The starting design is a 91-residue minibinder that lays two helices against a largely helical patch of its target, a WWE domain-containing protein from a viral metagenome.

Target sequence: MENLNIVSGENKIILNKEQCIEVEIKFNVSKYGKKWSHIGDKLYYFSNPRNDEDKHNVIQLNSEEFSFIKTFIKE

Starting binder: MERITKIITDDGGYYAESEKDRIYIQVLPGKDPEDIENYKVRIYQKDENGKETEKELTFSELKEFAIDKVRNLSDENEEQLNLIRFILREL

Modelled complex:
């Protein structure tokens, strides 16, 4: 499984499989998990692909979405 | 990929099942069902002999349990992790 690239403008976060699943879990139970459910779905299907499109290793987020996702990643 | 089935129970709870595992989630009595922290979780796992074990968790404990499984991922724990991931996406 390739690493996932989460991108907002020039900012990028790279997650391996374990990190991707961990972020998915934290995000889906968070306050924006329902509002931005498309993000949770992309995280889930990247690690459990249904088709070749799900294997695409780049997620584009706006700055608000990116800032929120970044809070689930330990430095 | 494991086949996962979701069932909504008569008490307003959720029940999700895979081949060896099932999870039951219900709202604590008198609490707001829109707040996921008000849910009680029971995890049932059936071994190869058909013996079933039960583990009861708060929602916060379920989240930590899932994260621990990810950090110690193995073939043995992957089925239960995937069931937990499924139910967490559905809430």
């Amino acid at each position: 499984m390739e690493n996932l690239n989460i991108v907002s403008g020039e900012n990028k976060i790279i997650l391996n499989k374990e990190q991707c699943i961990e972020v998915e879990i934290k995000f889906n139970v968070s306050k924006y998990g329902k509002k931005w459910s498309h993000i949770g779905d992309k995280l889930y299907y990247f690690s459990n692909p249904r088709n070749d499109e799900d294997k695409h290793n780049v997620i584009q987020l706006n700055s608000e979405e990116f800032s929120f996702i970044k809070t689930f990643i330990k430095e | 990929m494991e086949r996962i089935t979701k069932i909504i129970t008569d008490d307003g709870g959720y029940y999700a099942e895979s081949e060896k595992d099932r999870i039951y989630i219900q709202v604590l009595p008198g609490k707001d069902p829109e707040d996921i922290e008000n849910y009680k979780v029971r995890i049932y796992q059936k071994d190869e002999n058909g013996k079933e074990t039960e583990k009861e968790l708060t929602f916060s404990e379920l989240k930590e349990f899932a994260i621990d499984k990810v950090r110690n991922l193995s073939d043995e724990n992957e089925e239960q992790l995937n069931l937990i991931r499924f139910i967490l996406r559905e809430l």

The binder's first helix runs along the target from Glu18 to Val29, while its second offers Arg85 and Arg89 to target Glu24 and Asp41. Every structure and effect described here comes from comparing computed models, with nothing measured. Each trial modifies the baseline, the best design so far.

## Trial 1: Ala66Val

Ala66, in the binder's first helix, just grazes target Ile25. Does Ala66Val weaken the predicted interaction? Yes, it does, and alanine stays. The variant cannot be placed on the target with confidence, so crowding by the branched valine is only a guess.

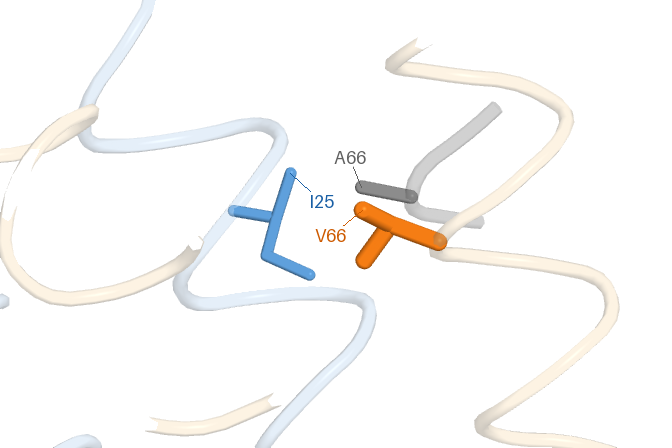
Ala66Val beside target Ile25, with the old side chain gray, the new one orange and the target blue. These views use one predicted model apiece and draw its polar contacts as dashes; the text goes by what most predictions agree on, which may be fewer bonds.

## Trial 2: Val70Leu

A turn along the helix, Val70 rests against target Glu18 and Ile21. Does Val70Leu leave affinity intact? Predicted affinity actually increases. Leucine keeps both contacts and adds target Glu22, so its longer reach probably fills this spot better. It joins the baseline.

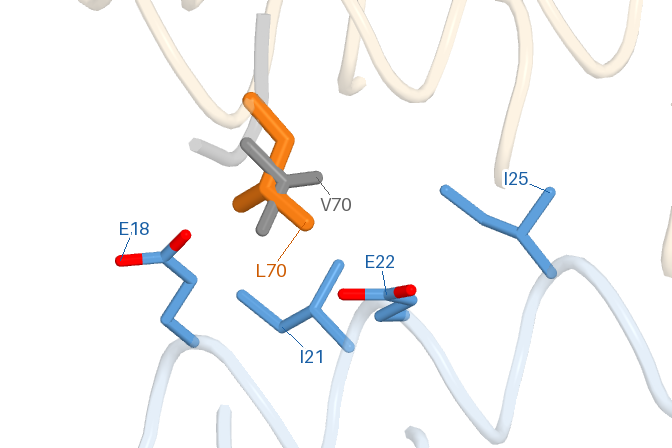
Val70Leu with target Glu18, Ile21, Glu22 and Ile25.

## Trial 3: Ile36Arg

Ile36, in a binder loop, only brushes target Val29. What would you anticipate from Ile36Arg? The prediction is an improvement, and arginine is carried forward. It lies against target Val29 and Ser30 and hydrogen-bonds to the backbone of Asn28 and Ser30. A long hydrogen-bond donor likely suits the exposed carbonyls where this target helix ends.

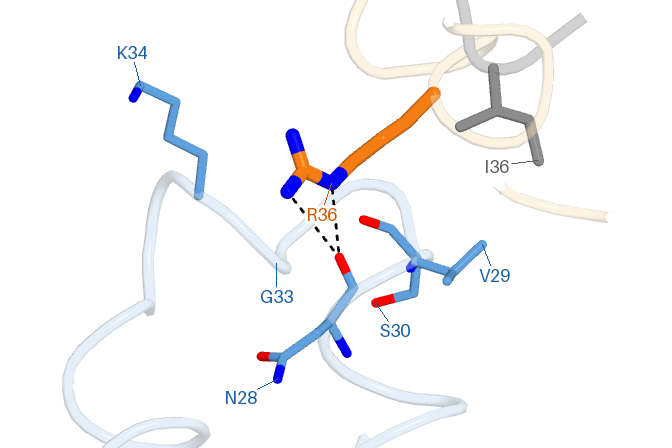
Ile36Arg with target Asn28, Val29 and Ser30.

## Trial 4: Ile23Ala

Ile23 sits in a binder strand, with no lasting target contact. Does Ile23Ala weaken the interaction? Yes, modelled binding weakens, so isoleucine stays. Alanine makes no contact either, but binder Arg36 loses target Ser30, and binder Glu34 loses a salt bridge to target Lys31. Isoleucine may support the fold that positions their loop.

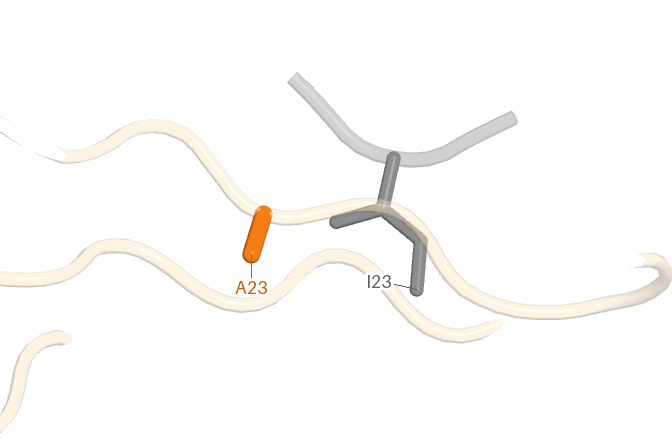
Ile23Ala, with the old binder overlaid on the new pose.

## Trial 5: Pro29Glu and Lys63Ala

Binder Pro29 lies off the interface, while Lys63, in the first helix, touches target Ile25, Lys26 and Val29. Do Pro29Glu and Lys63Ala leave affinity intact? Computed affinity in fact rises, and both enter the baseline.

Glu29 stays off the target, Ala63 keeps only target Val29, and binder Ile67 gains target Glu22 and Ile25. A smaller residue may let the helix settle, though neither substitution can be credited alone.

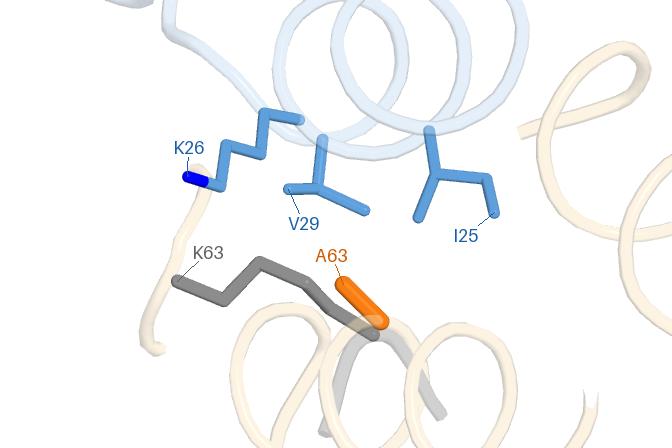
Lys63Ala with target Ile25, Lys26 and Val29.

## Trial 6: Arg36Ala and Leu70His

Binder Arg36 spans target Asn28 to Lys31, and Leu70 covers target Glu18, Ile21 and Glu22. What would you expect from Arg36Ala with Leu70His? A steep decline in predicted binding, so neither is kept. Alanine loses the backbone hydrogen bonds, and the more polar histidine loses Glu22. Either loss could matter.

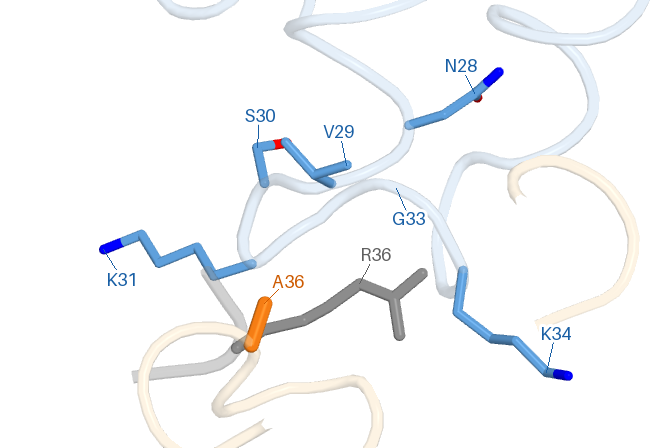
Arg36Ala with target Asn28, Val29, Ser30 and Lys31.

## Trial 7: Lys31Ile

The binder's own Lys31 is a loop residue with no stable target contact. Does Lys31Ile weaken the interaction? Yes, in the prediction it does, and lysine remains. Isoleucine also stays clear of the target. Binder Glu34 loses its salt bridge, but the contacts offer no clear explanation.

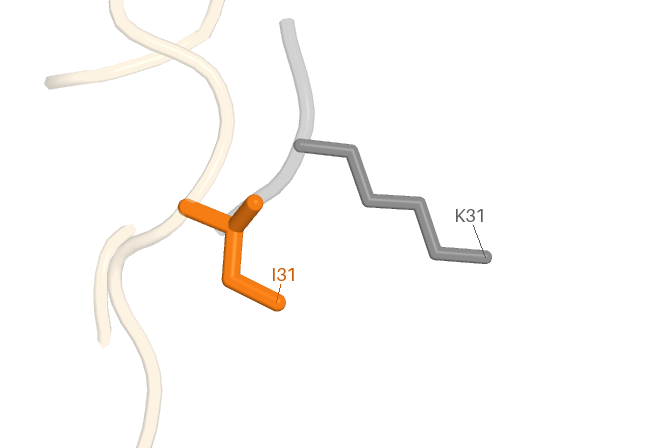
Binder Lys31Ile, with the old binder overlaid on the new pose.

## Trial 8: Leu70Trp

Binder Leu70 nestles among target Glu18, Ile21 and Glu22. Does Leu70Trp leave affinity intact? No, predicted affinity drops sharply, and leucine stays. Tryptophan hydrogen-bonds to the Glu18 backbone but loses Glu22, while binder Arg36 loses part of its hold on the target loop. The bulky ring may shift how the binder sits.

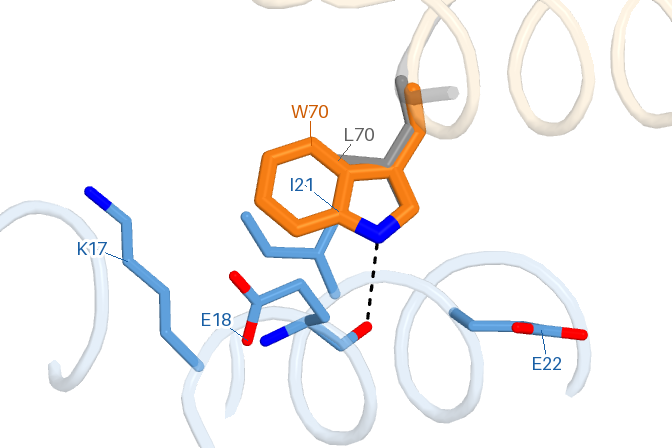
Leu70Trp with target Lys17, Glu18, Ile21 and Glu22.

## Trial 9: Ile23Ala and Glu34Asp

Binder Ile23 is away from the interface, while the binder's loop residue Glu34 pairs with target Lys31. What should Ile23Ala with Glu34Asp do? Modelled binding declines, and the baseline stands. The shorter aspartate makes no salt bridge, and binder Arg36 loses some packing. Ile23Ala is already unfavorable alone, so aspartate may not be responsible.

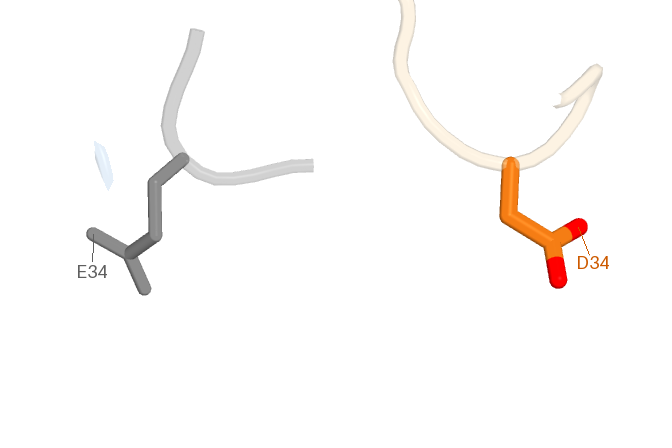
Glu34Asp, with the old binder overlaid on the new pose.

## Trial 10: Arg36Pro

Binder Arg36 hydrogen-bonds to the target backbone at Asn28 and Ser30. Does Arg36Pro weaken the interaction? Yes, the computed interaction weakens, so arginine is retained. Proline touches target Ser30 and Lys31 but cannot donate hydrogen bonds, suggesting that touching this loop is not enough.

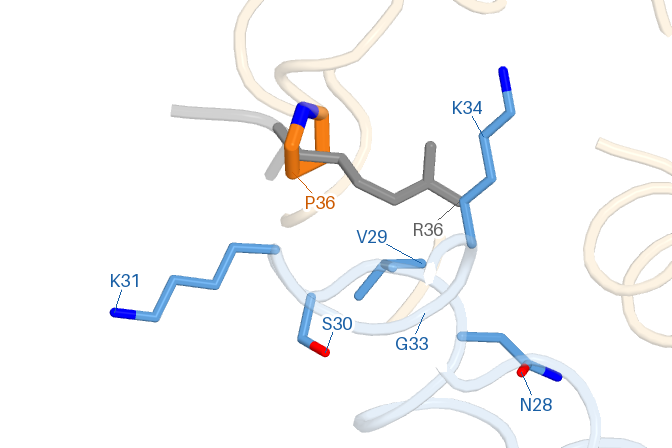
Arg36Pro with target Asn28, Val29, Ser30 and Lys31.

## Trial 11: Glu34Val

Binder Glu34 forms a salt bridge with target Lys31. Does Glu34Val leave affinity intact? Yes, predicted affinity is about the same, and the baseline keeps glutamate. Valine merely skims Lys31, while binder Glu37 and Leu91 gain backbone hydrogen bonds to target Val29 and Lys34, respectively. Either the bridge is worth little or these bonds compensate.

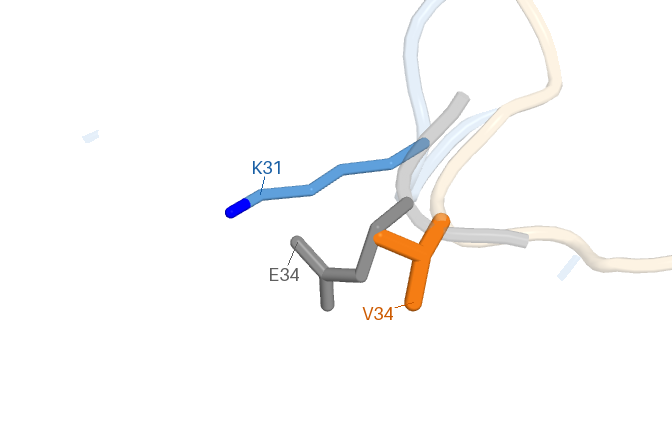
Glu34Val beside target Lys31.

## Trial 12: Arg85His

From the binder's second helix, Arg85 pairs with target Glu24, hydrogen-bonds to Ser47 and Asn48, and leans on Ile21, Ile25 and Tyr44. What would you anticipate from Arg85His? A predicted decline, so arginine stays. Histidine hydrogen-bonds to Glu24 and still touches Ile25 and Tyr44. Being shorter and mostly neutral, it probably cannot replace the salt bridge or the more distant contacts.

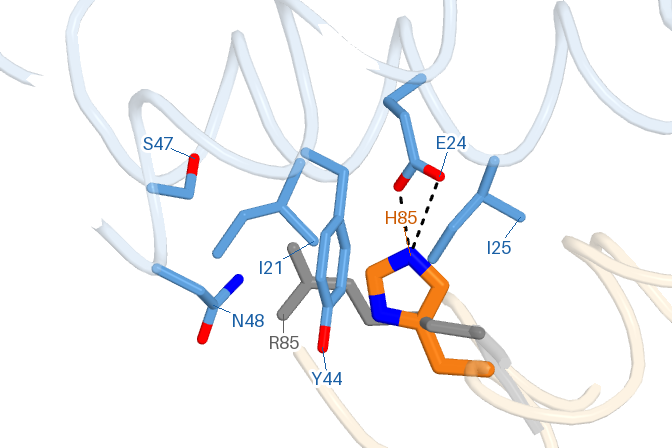
Arg85His with target Glu24, Ile25, Tyr44, Ser47 and Asn48.

## Trial 13: Glu34Trp and Arg36Tyr

Binder Glu34 and Arg36 together engage target Asn28 through Lys31. Do Glu34Trp and Arg36Tyr weaken the interaction? Yes, it is predicted to weaken, and both are set aside. The two rings settle against target Lys34 instead. Losing arginine's hydrogen bonds is a plausible cause, though the pair's effects cannot be separated.

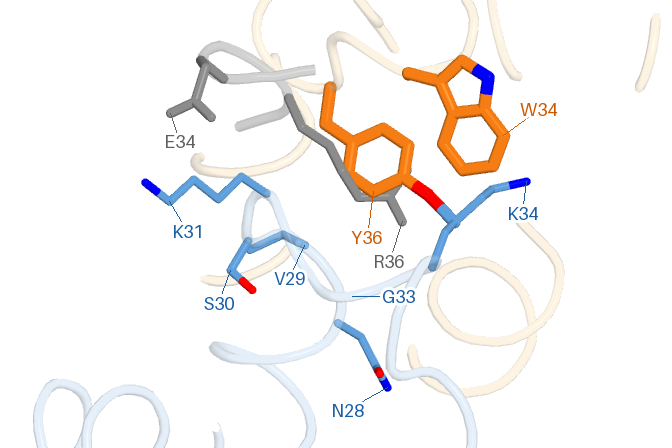
Glu34Trp and Arg36Tyr with target Asn28, Ser30, Lys31 and Lys34.

## Trial 14: Leu57Met and Phe59Met

Leu57 occupies a binder strand off the interface, and Phe59, in the first helix, meets target Val29. Do Leu57Met and Phe59Met leave affinity intact? Modelled affinity actually increases, making this the new baseline.

Met57 stays off the target, Met59 keeps Val29, and binder Glu37 gains target Ser30. Flexible methionines may fit more comfortably, but the contacts do not reveal which one matters.

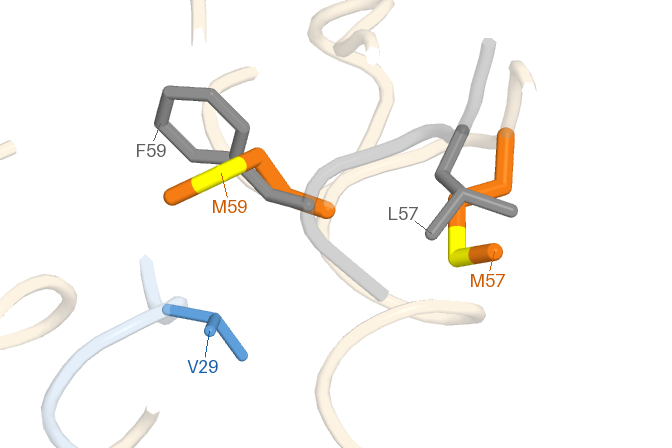
Leu57Met and Phe59Met with target Val29.

## Trial 15: Met1Leu and Leu88Arg

Binder Met1 has no lasting target contact, while Leu88, in the second helix, touches target Val29. What would you expect from Met1Leu with Leu88Arg? A large decline in computed binding, so neither is adopted.

Leu1 grazes target Asn48. Arg88 leaves Val29 for salt bridges with target Glu24 and Asp41 and a hydrogen bond to the Gly40 backbone, while binder Arg85 loses Asn48. Partly burying a charge may cost more than the new bonds repay, although Leu88Arg is not tested alone.

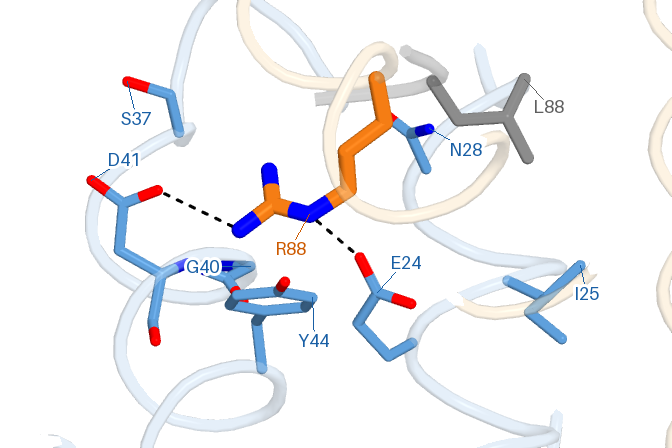
Leu88Arg with target Glu24, Asn28, Gly40 and Asp41.

## Trial 16: Lys69Leu

Lys69 belongs to the binder's first helix but does not engage the target. Does Lys69Leu weaken the interaction? No, predicted binding is essentially unaffected, and lysine stays. Leucine makes no lasting contact either, which likely explains the indifference.

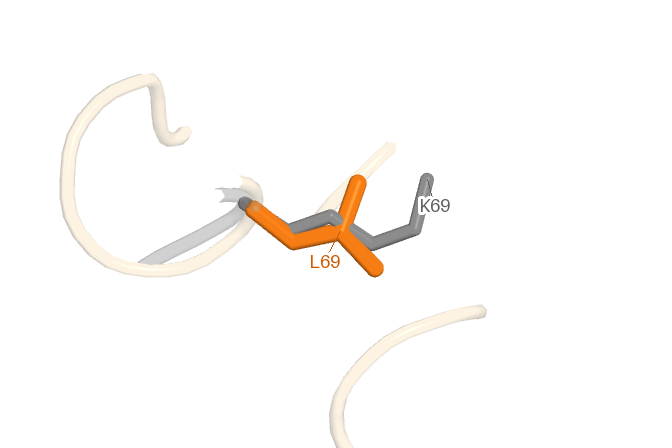
Lys69Leu, with no target residue close enough to show.

## What this target wants

The best design comes from trial 14. It carries Pro29Glu, Ile36Arg, Leu57Met, Phe59Met, Lys63Ala and Val70Leu, has a confidently modelled interface, and is predicted to bind far better than the starting design.

Final binder: MERITKIITDDGGYYAESEKDRIYIQVLEGKDPEDRENYKVRIYQKDENGKETEKEMTMSELAEFAIDKLRNLSDENEEQLNLIRFILREL

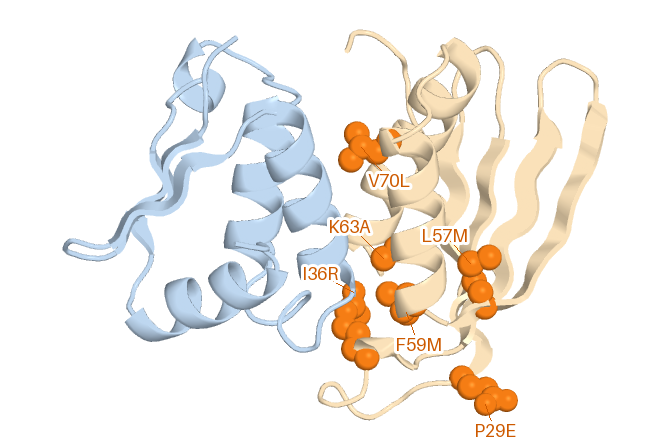
The final complex, with the target pale blue, the binder pale orange and the changed side chains as orange spheres.

The predictions favor nonpolar side chains of moderate or small size along the target helix bearing Ile21, Ile25 and Val29. The binder supplies Met59, Ala63, Ala66, Ile67, Leu70 and Leu88, though Met59 and Ala63 each arrive with a partner substitution. Fit appears to matter more than bulk: position 70 prefers leucine to valine or tryptophan, and position 66 prefers alanine to valine.

Around that strip, the models favor long polar side chains. Binder Arg36 reaches the target backbone at Asn28 and Ser30, and binder Arg85 links target Glu24, Ser47 and Asn48. Binder Arg71 and Arg89 pair with target Glu22 and Asp41 but are never varied, while the salt bridge from binder Glu34 looks replaceable.

The predictions argue against giving up arginine at binder positions 36 or 85, against trimming binder Ile23 to alanine even though it lies off the interface, and probably against putting a charge in place of binder Leu88.